# Covering the Recognition Face of a Helix-Turn-Helix Regulator

## The surface being covered

The binder covers a mixed surface: a target helix with polar, basic and greasy side chains, a basic strand beside it, and a loop near the target's N-terminus. The target is a helix-turn-helix transcriptional regulator from a Nitrososphaerota archaeon, a member of a broad class of proteins that typically bind DNA.

Target sequence: MPSRTVSIKPYALFFQALANQTRMQLLHLLSEKGGMSVSEICSELGLEQTHVSHNLKCLTFCGLVTPSREGKSRIYSINEQTVLPLLKVVDNHLRNYASNLFTCDVLER

Starting binder, a 66-residue minibinder: MYKDLTDEQIAELKRIQSAMPAAYIAADYALGPGPMTLDREDASDEAWDAEMEKHKAVLRRIPEEN

Predicted structure:
């Protein structure tokens, strides 16, 4: 349990790290396809390799992605303990409320 | 874990957060064009780690609890 004086700023920082289109594309792709190399991700998403690589490093530093070596490639996998349940909850929410979110003044401004 | 940070401490953390991806990117670009290899990714990881070392003294000065 967190202490009785839990700061809100780490929660905000966590979600700010996720509020990035490339990082969300990476997390969704890895959740669907399993572990992938930078080259495979670039081919799948049509993104430049340095752009993919440094965003994977950011996600790795934040503990949301884990690299491993398989032969001559570094393979990146999501942290299934955190990311997979998070995406499932968000996906379910968006299925029910996505149109409300797209028209919500808070999100569109 | 930190609690109520000052504005100055937040600004310092933001500078650190931007510096590490910048070091990673610069190291990758310094290798020029070419496929992403383990050696290339390792070199960029080393630049990230070296940049982080520069900032560890700053992080140690931020109190965790007073």
């Amino acid at each position: 349990m967190p202490s009785r004086t839990v700061s809100i700023k780490p929660y905000a920082l966590f979600f700010q790290a996720l509020a990035n289109q490339t990082r969300m594309q990476l997390l969704h792709l890895l959740s669907e396809k399993g572990g992938m190399s930078v080259s495979e991700i670039c081919s799948e998403l049509g993104l430049e390799q340095t752009h993919v690589s440094h965003n994977l490093k950011c996600l790795t530093f934040c503990g949301l992605v884990t690299p491993s070596r398989e032969g001559k490639s570094r393979i990146y996998s999501i942290n299934e303990q955190t990311v997979l349940p998070l995406l499932k909850v968000v996906d379910n929410h968006l299925r029910n409320y996505a149109s409300n979110l797209f028209t919500c003044d808070v999100l569109e401004r | 874990m930190y609690k109520d940070l000052t504005d100055e401490q937040i600004a310092e953390l933001k500078r650190i957060q931007s510096a590490m991806p910048a070091a990673y990117i610069a190291a990758d670009y310094a290798l020029g064009p070419g496929p992403m290899t383990l050696d290339r990714e390792d070199a960029s990881d080393e630049a990230w780690d070296a940049e982080m070392e520069k900032h560890k003294a700053v992080l140690r000065r931020i109190p965790e609890e007073n």

Along the target's helix lie T50, S53, H54, K57, C58 and F61. R69, S73, R74 and Y76 belong to the strands, and K9 and P10 to the loop. In the starting model, the binder's helix 1 lies over T50, S53 and H54 using Y24, I25, D28 and Y29. Its helix 2 places W48 near K57, C58 and F61, and D42 and D45 near the basic residues.

All of this is computed: the structures are models, and each outcome is a model's judgement of the interface, not a measurement. Every mutation below is in the binder, and each mutant is compared with the incumbent, the best design so far.

## Where the two helices meet S53 and C58

What does S44L do, on helix 2 of the binder?

The S44L mutant is expected to help, and it becomes the incumbent. S44 has no steady contact with the target; L44 just grazes the target's S53. Away from the mutation, the backbone of the binder's L5 gains a hydrogen bond to the target's K9. The new side-chain contact is slight, so the likeliest reason is modest: leucine offers more greasy surface than serine at the edge of the interface.

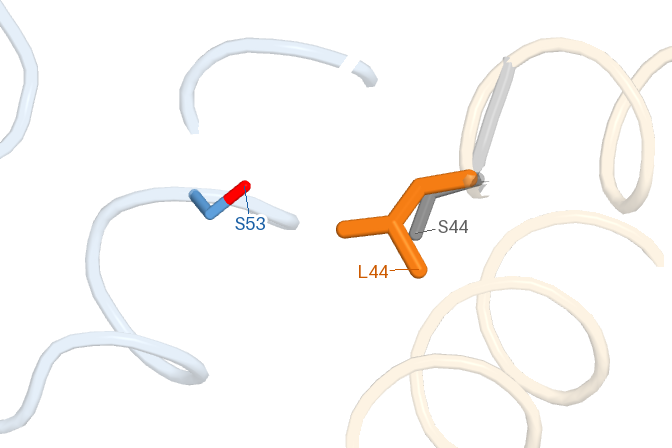
Close-up of S44L, with the old side chain in gray, the new one in orange and the target's S53 in blue. Throughout, dashed lines are the polar contacts of just the one model drawn; the discussion ignores those that don't recur across predictions.

Helix 1 carries a proline at position 21, against the target's C58. What if it becomes valine, P21V?

This mutation is also expected to help, so P21V joins S44L in the incumbent. P21 packs against C58, while V21 makes only light contact with C58 and H54. The contacts alone do not account for the gain. One possible reason is that proline fits poorly within a helix, whereas valine fits better and is still nonpolar.

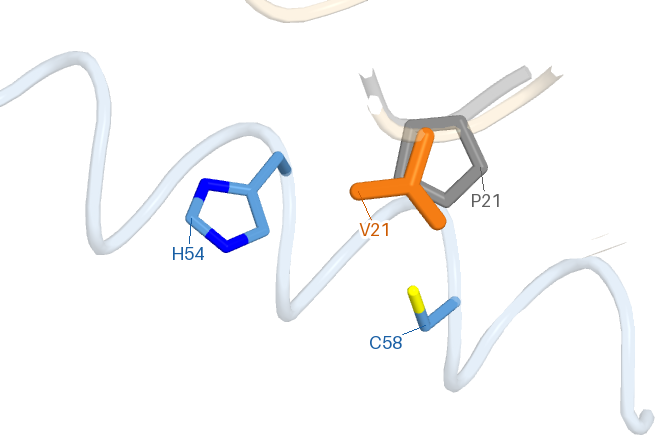
Close-up of P21V beside the target's H54 and C58.

D49, on helix 2, has no steady contact with the target. Does removing its charge with D49N matter?

Little change is expected, and the incumbent stays. N49 has no steady contact either. The swap keeps the size and drops the charge, which probably counts for little where neither side chain engages the target.

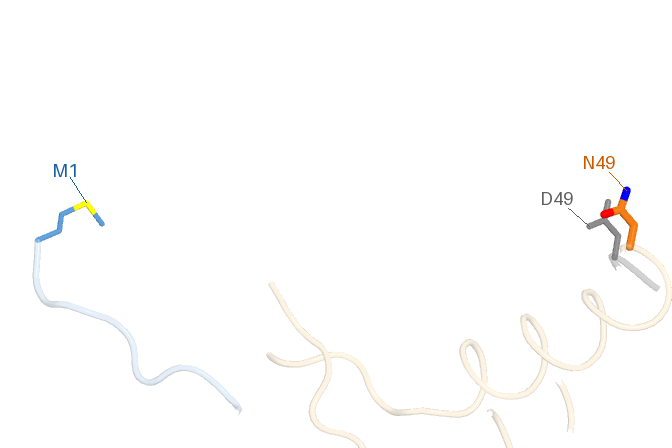
Close-up of D49N, with the target's M1 drawn.

And L13F, which puts a larger ring on helix 1 of the binder?

Again the prediction is about level, and the incumbent is kept. Neither the binder's L13 nor F13 settles against the target, so the added aromatic surface probably has nothing to pay for it.

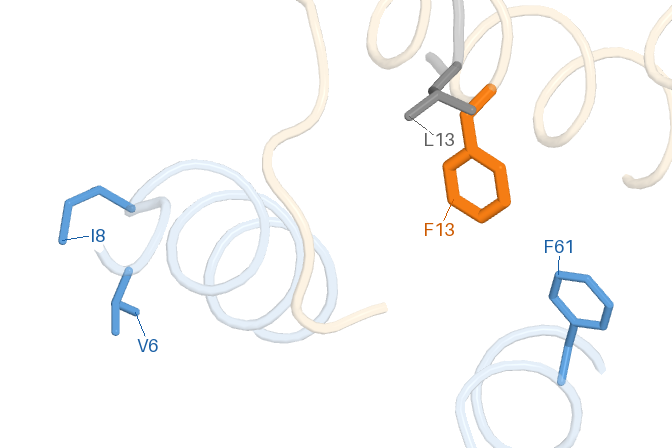
Close-up of L13F, with the target's V6, I8 and F61 drawn.

## Helix 2 over K57, F61 and R74

W48 lies across the target's K57 and F61. Could a glutamate, W48E, do its job by pairing with the lysine?

W48E is expected to hurt badly, and the incumbent stands. The tryptophan packs on both K57 and F61, but the model does not place E48 with any confidence, so no replacement contact can be claimed. The likely loss is the broad aromatic surface over F61, which a charged side chain cannot supply.

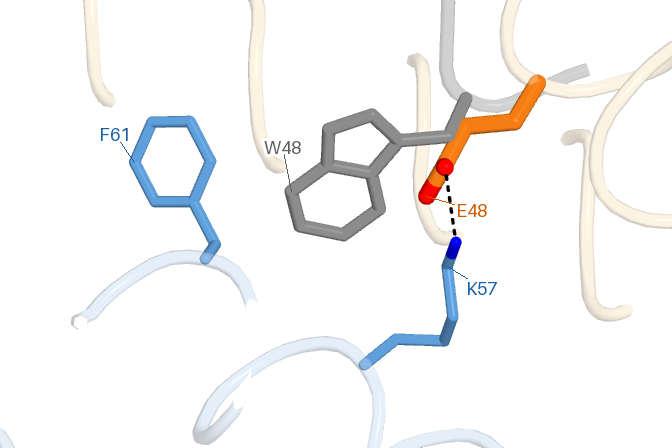
Close-up of W48E beside the target's K57 and F61.

D45 sits between two basic target residues, K57 and R74. What follows from reversing its charge with D45R?

A large loss is predicted, and the mutation is not carried forward. D45 forms salt bridges with both K57 and R74; R45 instead brings a positive charge close to K57. Some contacts shift in compensation, as the binder's E41 forms a salt bridge with R74 and V21 packs on H54, but Y29 loses its packing on T50. Repulsion between like charges, in place of two attractions, is the probable cause.

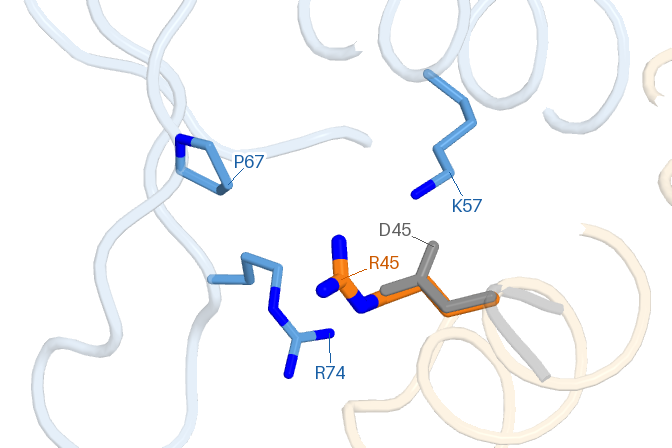
Close-up of D45R, with the target's K57, P67 and R74 drawn.

## Helix 1 over T50, S53 and H54

I25 packs on the target's T50 and H54. How does the interface take an acid there, I25E?

It is expected to suffer badly, and the incumbent remains. E25 only brushes H54 and loses T50. Nearby, Y24 gives up its packing on S53 and H54, and D28 its packing on T50, while V21 gains packing on H54. A charged side chain probably cannot replace isoleucine's greasy surface here.

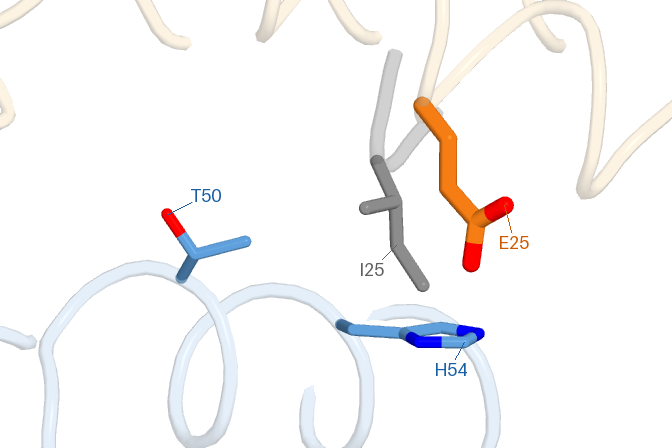
Close-up of I25E beside the target's T50 and H54.

Next door, Y24 hydrogen-bonds to the target's S53 and packs on S53, H54 and K57. What happens in the double mutant Y24S, E64N, whose second mutation lies in a loop of the binder?

The pair is expected to hurt, so neither mutation is kept. S24 retains only a faint contact with K57. Position 64 has no steady contact before or after. Elsewhere, Y29 loses T50 and M52 loses F61, though V21 packs on H54. Serine's small size probably leaves much of the tyrosine's surface unfilled, but the pair does not prove that Y24S alone is responsible.

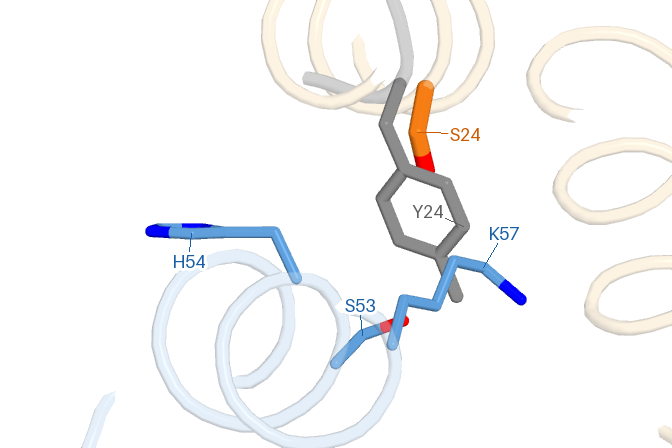
Close-up of Y24S beside the target's S53, H54 and K57.

Position 44 now holds leucine. Would a slightly smaller greasy residue, L44V, serve as well?

No: L44V is expected to hurt, and leucine stays in the incumbent. V44 loses the light touch on the target's S53. Y24 also loses its hydrogen bond to S53, and L38 its packing on S73. Other contacts appear, including a salt bridge from E41 to R74 and packing by V21 on H54 and H55 on F61, so the contact changes are mixed. Valine's shorter reach may be part of the answer.

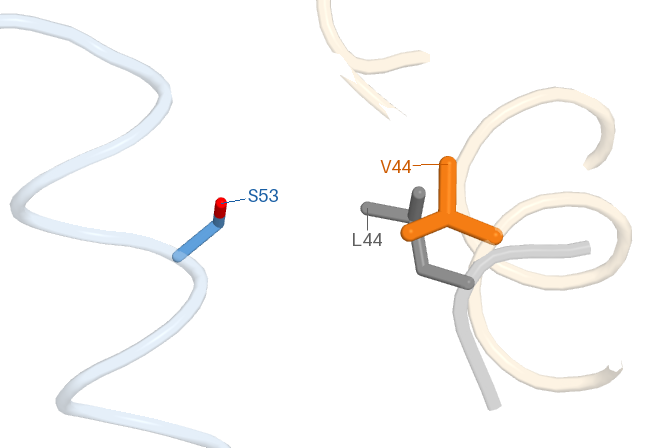
Close-up of L44V, with the target's S53 drawn.

What of L5N, V21D, a double mutant that puts polar side chains at both the N-terminal loop and helix 1?

Together they are expected to hurt, and both are dropped. D21 gains a hydrogen bond to the target's H54 and packs on it, yet N5 loses the slight contact that L5 has with K9, and I25 no longer packs on T50. The new hydrogen bond evidently does not make up for the rest. Lost nonpolar surface is a plausible reason, but the two mutations cannot be separated.

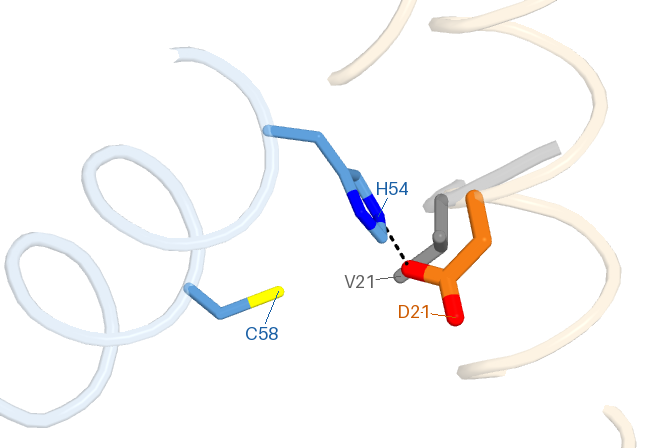
Close-up of V21D beside the target's H54 and C58.

## From the R74 strand back to H54

On helix 2, E41 packs on the target's R74 and hydrogen-bonds to Y76. What does the opposite charge do, in E41R?

The mutant is expected to hurt badly, leaving the incumbent in place. R41 has no reliable modelled position, so its new contacts are unknown. What can be said is that an acid beside a basic residue has been replaced by another base, which is likely to be unfavorable next to R74.

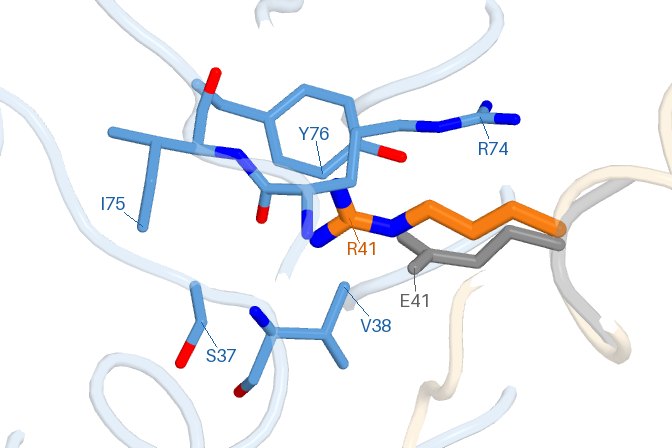
Close-up of E41R laid onto the earlier design's pose, with the target's S37, V38, R74, I75 and Y76 drawn.

Returning to position 25, is the trouble with glutamate only its charge? I25T tests a small, uncharged side chain.

This mutation, too, is expected to hurt badly, and isoleucine is retained. T25 merely grazes the target's H54 and loses T50, much as E25 does. D28 and Y29 also lose their packing on T50, while H55 gains packing on F61. Since both replacements fail by a large margin, the shared cause is probably the loss of greasy surface rather than charge alone.

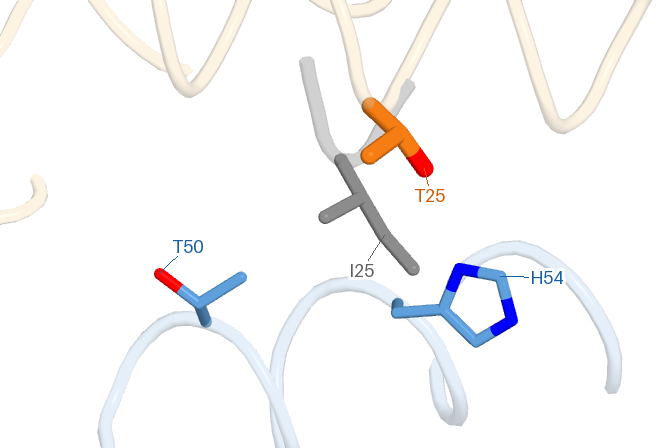
Close-up of I25T beside the target's T50 and H54.

## The N-terminal arm along K9 and P10

L5, in the binder's N-terminal loop, lightly touches the target's K9. Does a ring do more, in L5F?

The prediction barely moves, and the incumbent holds. F5 packs on P10, and its backbone hydrogen-bonds to K9, but Y29 loses its packing on T50. The local gain and the distant loss may roughly cancel.

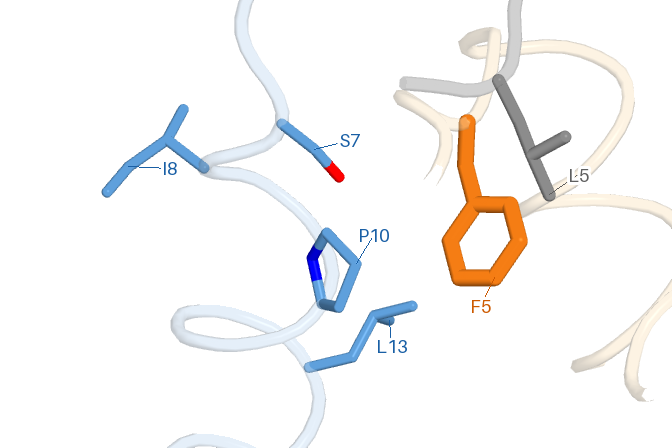
Close-up of L5F, with the target's S7, I8, P10 and L13 drawn.

Y2 brushes the target's P10 from the same loop. Is its hydroxyl needed, or will Y2F do?

Y2F is expected to perform about as well, so the incumbent is unchanged. F2 packs on P10 and Y11 of the target, while the binder's I25 loses its packing on T50. Phenylalanine keeps the aromatic ring, which is probably the part that counts here.

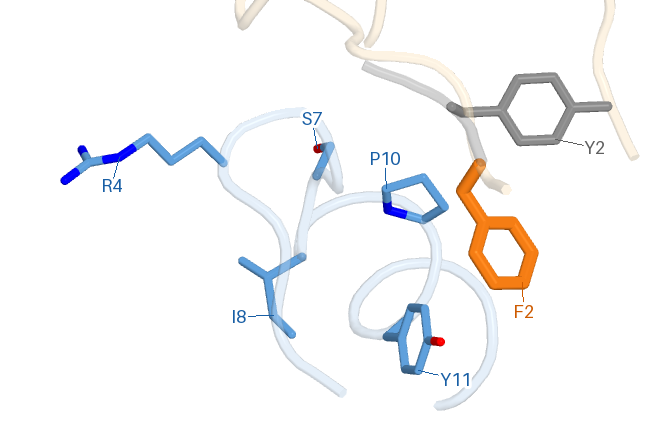
Close-up of Y2F, with the target's R4, S7, I8, P10 and Y11 drawn.

What if the arm gains a positive charge while helix 2 keeps its negative one on a shorter side chain, in the double mutant L5R, E41D?

The combination is expected to hurt, and neither mutation is adopted. R5 touches the target's K9 as lightly as L5 does. D41 still packs on R74 but loses the hydrogen bond to Y76. Aspartate's shorter side chain may explain that lost bond, though the overall result belongs to the pair.

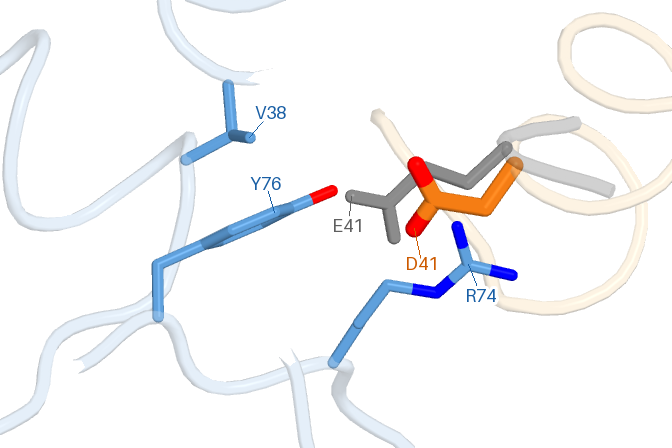
Close-up of E41D beside the target's V38, R74 and Y76.

How does the arm respond to L5M, D7Y, which changes one loop residue and one at the start of helix 1?

The pair is expected to help, and both mutations enter the incumbent. M5 packs on the target's P10 and shares a backbone-to-backbone hydrogen bond with I8. Y7 packs on I8, where D7 had no steady contact. D4 now packs on S7 and I8, and I10 shifts from K9 to I8. More nonpolar contact around I8 and P10 is the likely reason, but the share due to each mutation is unknown.

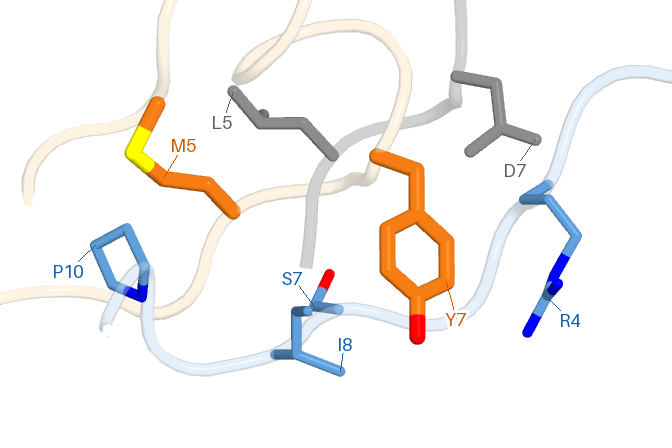
Close-up of L5M and D7Y, with the target's R4, S7, I8 and P10 drawn.

## The aromatic seat over S53, H54 and K57

Y24 can also be replaced by another ring. What does Y24H do?

Y24H is expected to make little difference, and tyrosine stays. H24 packs on the same three target residues, S53, H54 and K57, but gives up the hydrogen bond to S53. W48 meanwhile gains packing on C58. Keeping an aromatic ring is probably what preserves the interface.

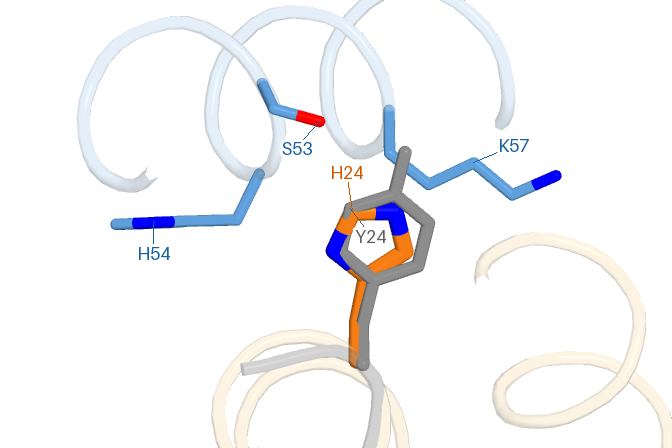
Close-up of Y24H beside the target's S53, H54 and K57.

## The assembled interface

The best design is therefore the incumbent carrying S44L, P21V, L5M and D7Y. It is predicted to be far better than the starting design, with a confidently modelled interface.

Best design: MYKDMTYEQIAELKRIQSAMVAAYIAADYALGPGPMTLDREDALDEAWDAEMEKHKAVLRRIPEEN

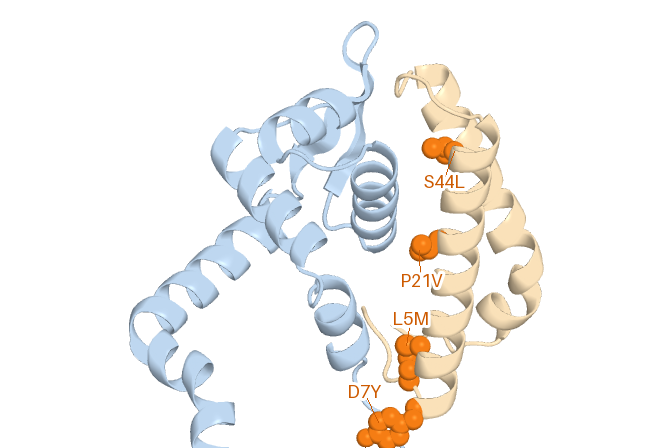
The whole complex, with the target in pale blue, the binder in pale orange and the side chains that differ from the start as orange spheres.

## What this target wants from a binder

The predictions favor a greasy and aromatic core with acids facing the basic strand. Position 25 calls for a bulky nonpolar side chain over T50 and H54; both glutamate and threonine are expected to cost a great deal. Position 24 favors an aromatic ring, with tyrosine and histidine about equal. Position 48 favors tryptophan over K57 and F61, and glutamate is a poor substitute.

Near K57 and R74, keep the negative charges. Arginine is strongly disfavored at both 45 and 41. Glutamate at 41 also reaches Y76; aspartate looks weaker, though it was tried only alongside L5R.

At position 44, leucine is preferred to both serine and valine, even though its contact is slight. At 21, valine is preferred to proline, while aspartate appears only in a losing pair. Along the arm, methionine at 5 and tyrosine at 7 are favored together, facing I8 and P10. Leucine and phenylalanine at 5 rank alike, and asparagine and arginine there remain unresolved because each came with a second mutation.

Positions 2, 13 and 49 tolerate the single swaps tried. The broader lesson is to avoid giving up nonpolar surface over the target's helix, and to avoid placing positive charge beside its lysine and arginine. A new hydrogen bond or a nearby compensating contact is no guarantee of a better predicted interface.